# Reshaping an antibody against an Allobacillus glutaredoxin

Our starting design was an antibody Fv that sat, mostly through its VH loops, against the N-terminal region and a nearby loop and strand of a glutaredoxin family protein from Allobacillus. Every structure and binding effect here was computed, and none was measured.

The target: MEVNILEQYDIVVYTSDNCQRSKDLLQWLDHHQLDYKEKNITADRDYLVELQDIGQFGTPTTFVGSQAILGFQPLRLKQELNLF

The starting design: VH: EVQLVQSGAEVKKPGASVKVSCKASGYPFLYSYIHWVRQAPGQGLEWIGGIGILNGVTKYRRKFQGRVTMTADTSTSTVYMELSSLRSEDTAVYYCTRFRKKGDLSYFDYWGQGTLVTVSS VL: DVQVTQSPSSLSASVGDRVTITCRSSQSLLNSSGDNLLSWYLHKPGKAPQLLIYGASNLQSGVPDRFSGSGSGTDFTLTISSLQPEDFATYYCLQTLKDPLTFGQGTKVEIK

Here is the predicted structure of the unmutated complex.
Amino acid sequence: MEVNILEQYDIVVYTSDNCQRSKDLLQWLDHHQLDYKEKNITADRDYLVELQDIGQFGTPTTFVGSQAILGFQPLRLKQELNLF
Amino acid sequence: EVQLVQSGAEVKKPGASVKVSCKASGYPFLYSYIHWVRQAPGQGLEWIGGIGILNGVTKYRRKFQGRVTMTADTSTSTVYMELSSLRSEDTAVYYCTRFRKKGDLSYFDYWGQGTLVTVSS
Amino acid sequence: DVQVTQSPSSLSASVGDRVTITCRSSQSLLNSSGDNLLSWYLHKPGKAPQLLIYGASNLQSGVPDRFSGSGSGTDFTLTISSLQPEDFATYYCLQTLKDPLTFGQGTKVEIK
Repeated sequence: MEVNILEQYDIVVYTSDNCQRSKDLLQWLDHHQLDYKEKNITADRDYLVELQDIGQFGTPTTFVGSQAILGFQPLRLKQELNLF
Repeated sequence: EVQLVQSGAEVKKPGASVKVSCKASGYPFLYSYIHWVRQAPGQGLEWIGGIGILNGVTKYRRKFQGRVTMTADTSTSTVYMELSSLRSEDTAVYYCTRFRKKGDLSYFDYWGQGTLVTVSS
Repeated sequence: DVQVTQSPSSLSASVGDRVTITCRSSQSLLNSSGDNLLSWYLHKPGKAPQLLIYGASNLQSGVPDRFSGSGSGTDFTLTISSLQPEDFATYYCLQTLKDPLTFGQGTKVEIK
């Protein structure tokens, strides 16, 4: 089965409402012109279940491939994304 | 500032191949997407296909499948589009463009200057 | 394939006129999140295309606010509230919901 590039994302972010660190993360991604899928766990409980099923329990959480980055960690994000 | 800079104009004979380059700067190239769009004389814009840089995954419009190859060189931040078995109908200006996938929205926000490919006997 | 059809194919207008261009899709361009995957581009001879509107109604940074987009589902409109001499161009809509990506056939806007 061929991967549909139109629906593929390299970066996936789980966020929640009323979370300053989630807002800071999204702003950081936008500033760096990075493409991402936002999964807001406040807006859709299925995203909360997804996050829990992969062993993560907080927002924001960023996935770069298989690597999970808990919270808003700009230096680790730069490292994982090769932004020097 | 984002820039997409393409290689220069090409003149080819029918049956030949052409390889157009598109060098990107000013944004995170590795986690991005580049598509190609062409415009033949007197015609509208036509999507050819695209490439996701990180994994090299490509998608081509069916009419080009088998004749087009898109590749990326991450060390030079450059995407290439090669079109083979050229015919006069392939005469067009070829554009590379950045495909944004931001949330659930997608669109082309920056474009290269275009590369004229002329196929003539 | 999703067909997108623009109307009119061409038009002539004077500086200061309000201009509308429509784009109709053969199927809904709403995704599961309620976003319309339709964008508008301006293309002048000898220049690269330029993004004007994305997501049916979002104005791209740096584009004058005389440009606006509206519509949802299958019917979309680009509006130029007061046509300027630099707006002489061909305009294209693009749907990005379904593979293959498809442009409208274009609308040529000529200034009298």

Numbering is sequential along each chain. Binder residues carry VH or VL, and all others belong to the target.

VH Arg100 paired with Asp35, while VH Lys101 and VH Gly103 bonded to the backbone of Tyr36. VH Tyr33 reached Gln8 and Asp10, and VL Leu101 rested against Leu6. Each trial began from the parent, the best design so far.

## 1. VH 54 and 55

We began with isoleucine in place of VH Leu54, which lay against Asp10, and phenylalanine in place of VH Asn55, which grazed Gln8. Predicted binding was weaker. Both newcomers touched Asp10, while VH Lys102 lost its salt bridge to Asp30. Crowding a carboxylate with hydrocarbon may have been costly.

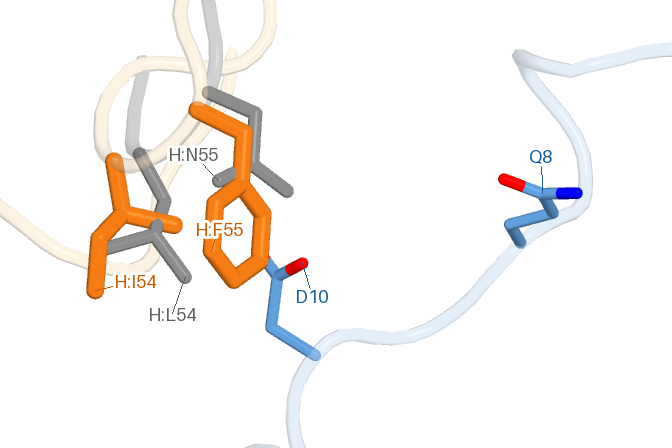
VH Ile54 and VH Phe55 with Gln8 and Asp10, showing old side chains in gray, new in orange and target residues in blue. In every panel, a dashed line is a polar contact in that particular model; the discussion ignores those that don't recur across predictions.

## 2. VH 56 and 104

Next came arginine in place of VH Gly56, which had no lasting contact, and serine in place of VH Asp104, which paired with Lys37. This design was predicted to bind better and became the parent. Neither new residue held the target, though VH Val57 now met Gln8. The contacts left the gain largely unexplained.

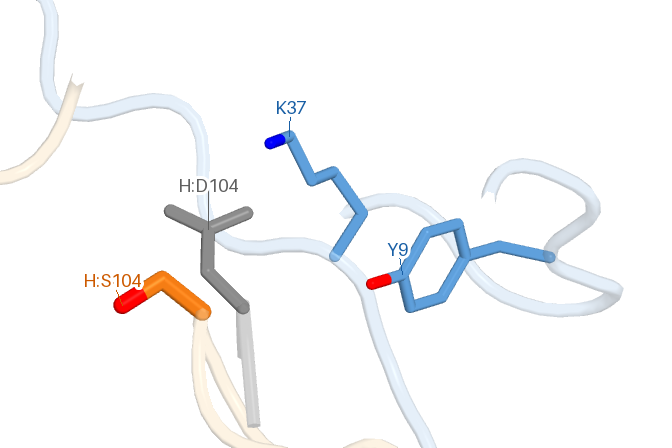
Serine in place of VH Asp104, with Tyr9 and Lys37.

## 3. VH 59 and 101

Tryptophan went in place of VH Lys59, which touched Ile5, and asparagine in place of VH Lys101, whose side chain bonded to the backbones of Ile5 and Gln8. The pair scored far below the parent. Tryptophan added contacts, but asparagine, though bonding to Tyr9, lost both those bonds and the link to Tyr36. It probably lacked lysine's reach.

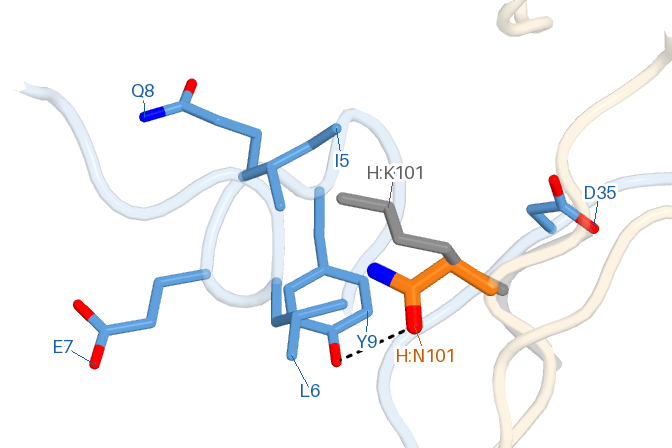
Asparagine in place of VH Lys101, with Ile5, Gln8, Tyr9 and Asp35.

## 4. VH 100 and 103

This trial put phenylalanine in place of VH Arg100, the partner of Asp35, and histidine in place of VH Gly103, bonded to Tyr36. The swaps were predicted to be highly damaging. Both rings touched the target, but the salt bridge and glycine's backbone bond vanished. Packing apparently could not replace them.

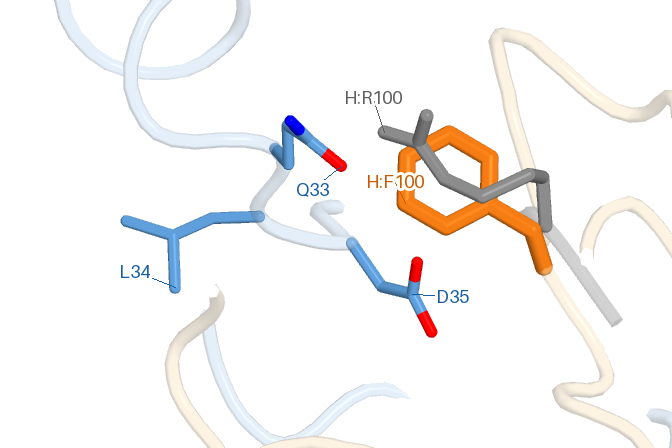
Phenylalanine in place of VH Arg100, with Gln33, Leu34 and Asp35.

## 5. VH 33 and 100

Glutamine went in place of both VH Tyr33, which bonded to Gln8, and VH Arg100, which paired with Asp35. Predicted binding was much weaker. No reliable placement emerged, so we could only suspect that losing those polar anchors mattered.

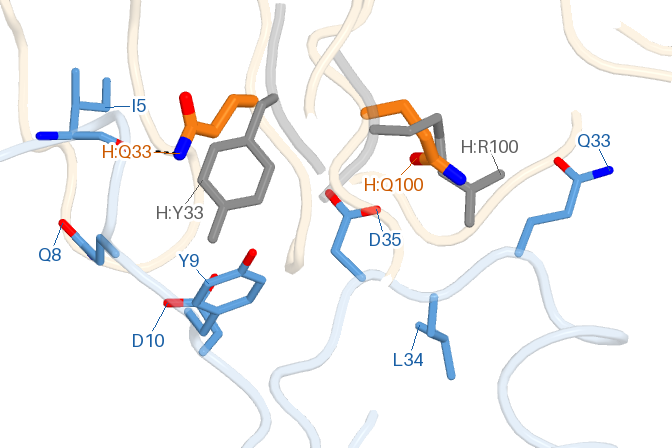
VH Gln33 and VH Gln100, with target residues including Gln8, Asp10 and Asp35.

## 6. VH 106 and VL 99

Then came aspartate in place of VH Ser106, which had no stable contact, and glutamate in place of VL Asp99, which brushed Leu6. The swaps were predicted to be beneficial and were carried forward. Glutamate lay against Asn4 and Leu6 and bonded to the backbones of Ile5 and Leu6, while aspartate only skimmed the target. Glutamate's extra methylene probably let it reach free amide groups at the start of the helix.

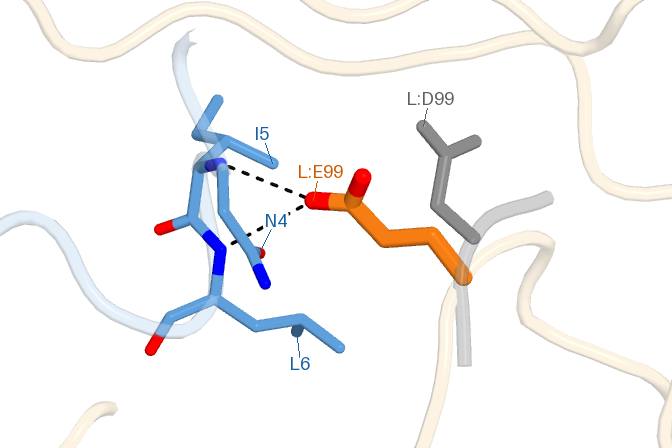
Glutamate in place of VL Asp99, with Asn4, Ile5 and Leu6.

## 7. VH 103 and VL 99

Serine went in place of VH Gly103, bonded to Tyr36, and tyrosine in place of VL Glu99, bonded to Ile5 and Leu6. The design was predicted to bind far worse. Serine kept the backbone link, whereas tyrosine merely leaned on Leu6, making glutamate's lost bonds the likelier cause.

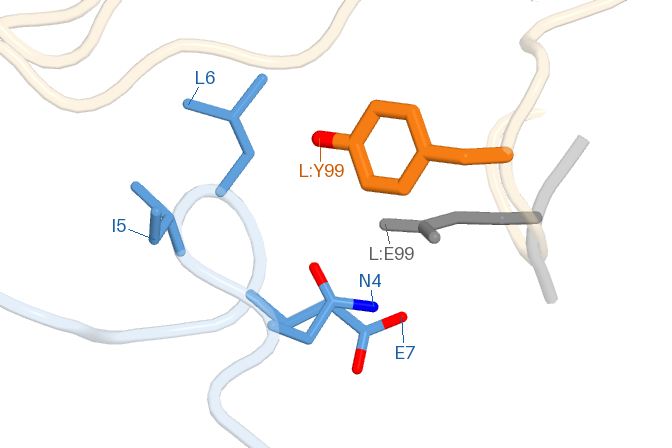
Tyrosine in place of VL Glu99, with Asn4 through Glu7.

## 8. VH 28 and 106

Here we had glutamine in place of VH Pro28, nestled against Leu34 and Leu83, and glutamate in place of VH Asp106, which grazed Leu6 and Tyr9. The result scored far below the parent. The complex could not be modelled confidently, but proline's rigidity and nonpolar fit may have been missed.

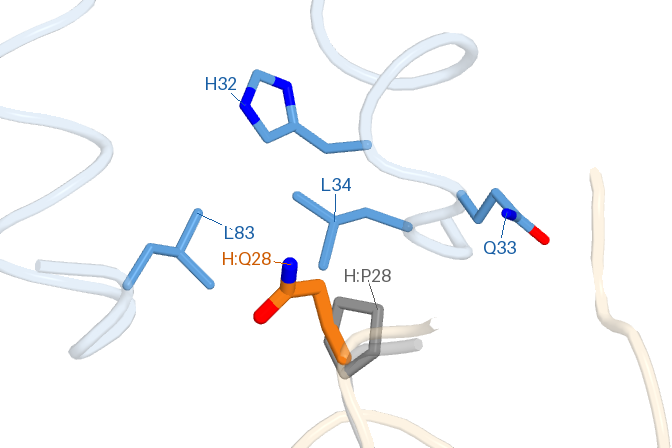
Glutamine in place of VH Pro28, with His32, Gln33, Leu34 and Leu83.

## 9. VH 33 and VL 97

Glycine went in place of VH Tyr33, which engaged Gln8 and Asp35, and isoleucine in place of VL Leu97, which brushed Leu6. Together they were predicted to be deleterious. Isoleucine behaved like leucine, but glycine scarcely reached Asp35. New bonds from nearby residues apparently could not make up for the tyrosine.

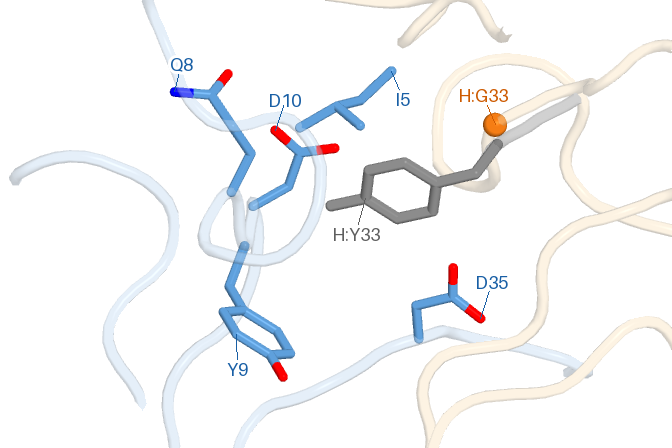
Glycine in place of VH Tyr33, with Ile5, Gln8, Asp10 and Asp35.

## 10. VH 34, 99 and 108

This trial put alanine in place of VH Ile34, and leucine in place of both VH Phe99 and VH Phe108. Only VH Phe99 had steadily touched the target, at Leu6. Predicted binding was stronger, giving a new parent. VH Leu99 made only glancing contact, but VH Tyr33 gained bonds to Asp10. Smaller side chains perhaps let the loops settle, though no single swap could be credited.

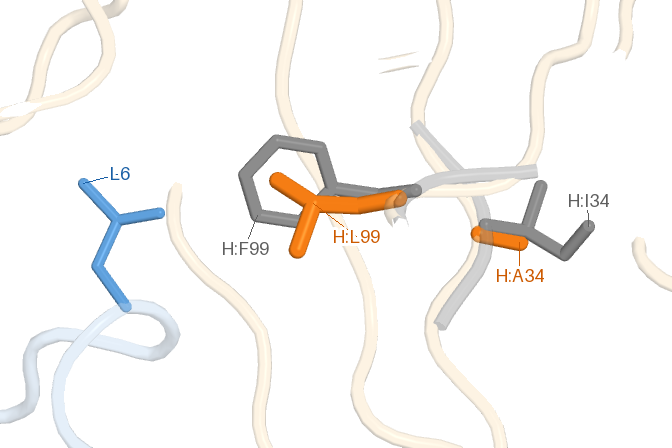
The swaps to VH Leu99 and VH Ala34, with Leu6.

## 11. VH 55 and 100

Leucine went in place of VH Asn55, which grazed Asp10, and phenylalanine in place of VH Arg100, now paired with both Asp30 and Asp35. The design was predicted to bind much worse. It sat differently, with leucine against Asp10 and Val64 and phenylalanine holding nothing. Losing arginine's salt bridges plausibly allowed the shift.

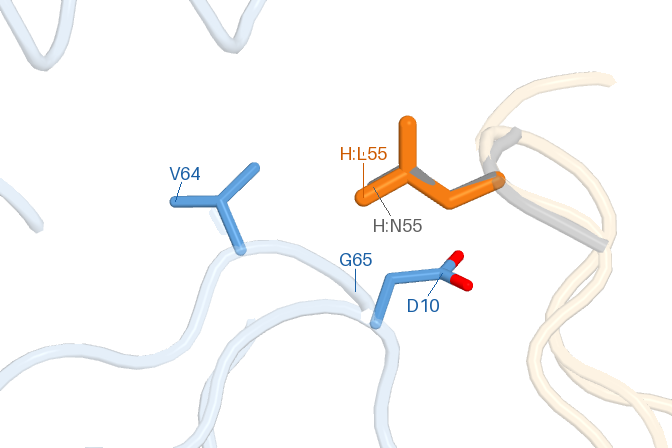
Leucine in place of VH Asn55, with Asp10, Val64 and Gly65, and the old binder overlaid on the new pose.

## 12. VH 99 and VL 99

Two starting residues returned: phenylalanine in place of VH Leu99, which skimmed Leu6 and Asp35, and aspartate in place of VL Glu99, bonded to Ile5 and Leu6. This scored below the parent. Phenylalanine regained its contact with Leu6, but aspartate lost the backbone bonds, suggesting that the charge needed sufficient reach.

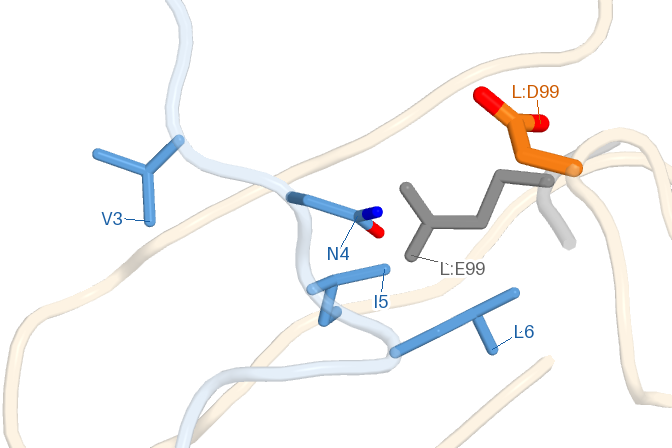
Aspartate in place of VL Glu99, with Val3 through Leu6.

## 13. VH 99 and 100, and VL 33

Next came phenylalanine in place of VH Leu99, lightly touching Leu6, tyrosine in place of VH Arg100, paired with Asp30 and Asp35, and methionine in place of VL Ser33, grazing Lys37 and Tyr47. Predicted binding was far weaker. Phenylalanine met Leu6, tyrosine met Gln33, and methionine stayed peripheral. The missing salt bridges were again the likeliest cause.

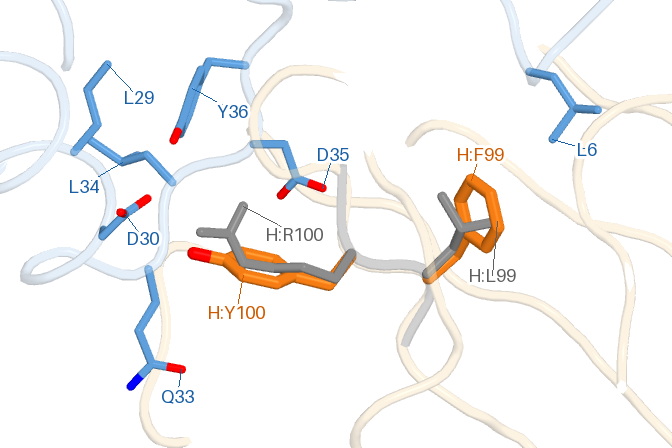
VH Tyr100 and VH Phe99, with Leu6, Asp30, Gln33 and Asp35.

## 14. VH 104 and VL 32

Threonine went in place of VH Ser104, which brushed Lys37, and lysine in place of VL Ser32, which brushed Tyr47. The swaps were predicted to be neutral, and the parent stayed. Threonine grazed Glu38 and lysine Tyr47, probably too lightly to matter.

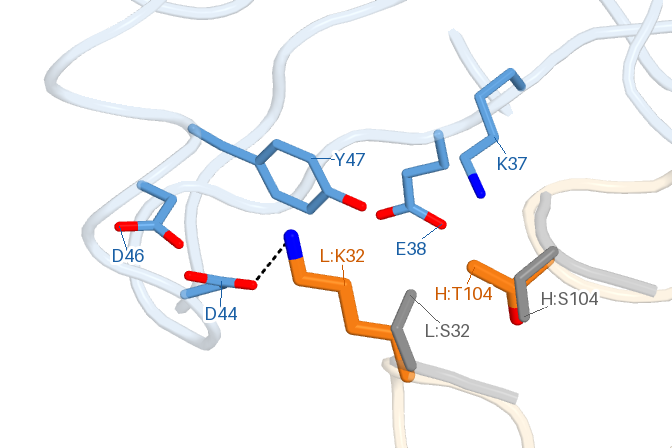
VL Lys32 and VH Thr104, with Lys37, Glu38 and Tyr47.

## 15. VH 28 and VL 99

This trial put threonine in place of VH Pro28, against Gln33, Leu34 and Leu83, and tyrosine in place of VL Glu99, bonded to Ile5 and Leu6. The pair was predicted to be strongly deleterious. Threonine kept both leucine contacts, but tyrosine found no stable partner, again implicating the loss of glutamate.

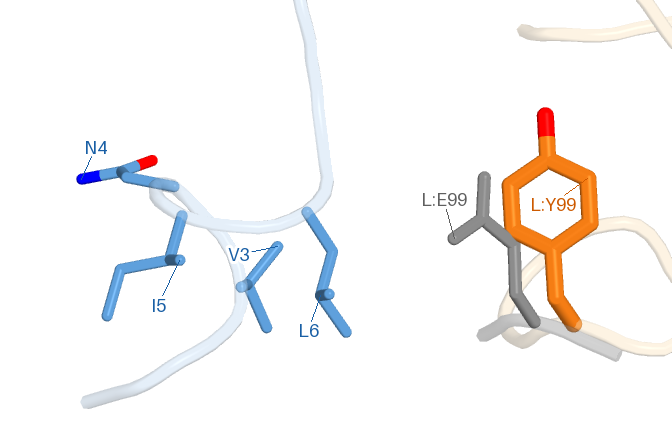
Tyrosine in place of VL Glu99, with Val3 through Leu6.

## 16. VH 26 and VL 98

Glutamine went in place of VH Gly26, which skimmed Gln33, and arginine in place of VL Lys98, which skimmed Leu6. The swaps were predicted to be tolerated, with no clear gain, and were not kept. Both contacts remained faint, which probably explained the tie.

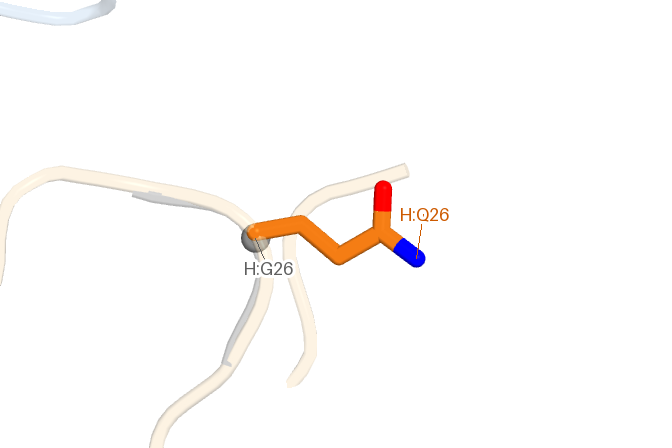
Glutamine in place of VH Gly26, with no target residue near enough to draw.

## 17. VH 54 and 104, and VL 99

Here we had glycine in place of VH Leu54, against Asp10, aspartate in place of VH Ser104, grazing Lys37, and arginine in place of VL Glu99, bonded to Ile5 and Leu6. The design scored far below the parent. Glycine hardly reached Asp10, while aspartate paired with Lys37 and arginine with Glu7. These salt bridges apparently could not repay the lost backbone bonds and packing.

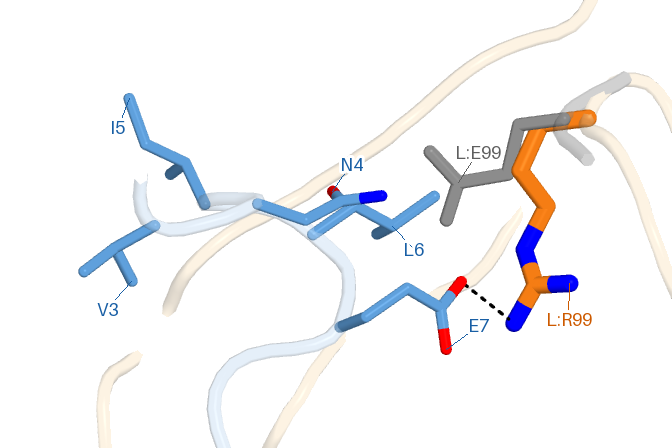
Arginine in place of VL Glu99, with Val3 through Glu7.

## What this target asked of a binder

The best design came from trial 10, retained the swaps of trials 2 and 6, and was predicted to bind far better than the start.

Its sequence: VH: EVQLVQSGAEVKKPGASVKVSCKASGYPFLYSYAHWVRQAPGQGLEWIGGIGILNRVTKYRRKFQGRVTMTADTSTSTVYMELSSLRSEDTAVYYCTRLRKKGSLDYLDYWGQGTLVTVSS VL: DVQVTQSPSSLSASVGDRVTITCRSSQSLLNSSGDNLLSWYLHKPGKAPQLLIYGASNLQSGVPDRFSGSGSGTDFTLTISSLQPEDFATYYCLQTLKEPLTFGQGTKVEIK

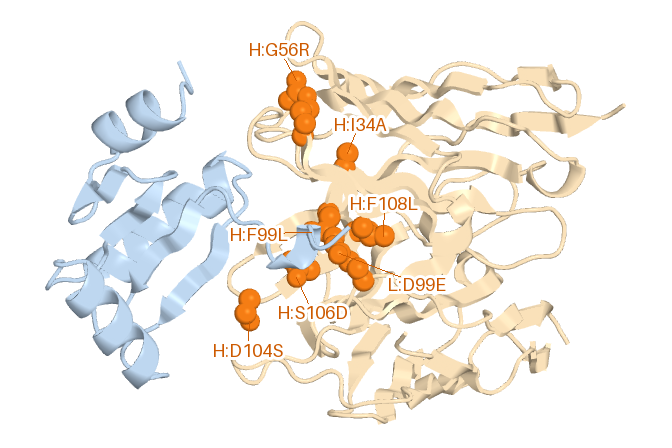
The final complex, with the target pale blue, the binder pale orange and side chains differing from the start as orange spheres.

The predictions favored long, charged side chains with specific partners: glutamate at VL 99 for the backbone of Ile5 and Leu6, lysine at VH 101 for the backbone of Ile5, Leu6 and Gln8, and arginine at VH 100 for Asp30 and Asp35. Around these, they favored tyrosine at VH 33 by Gln8 and Asp10, proline at VH 28 against Leu34 and Leu83, and a small residue at VH 103 to pair backbones with Tyr36.

They argued against aromatic rings at VH 100, shorter side chains at VH 33 or VH 101, and aspartate, tyrosine or arginine at VL 99. A salt bridge to Lys37 and a ring at VH 99 both appeared dispensable. Because swaps always came in groups, each preference remained an inference, but the favored designs kept their hold on the target's exposed backbone and on Asp35.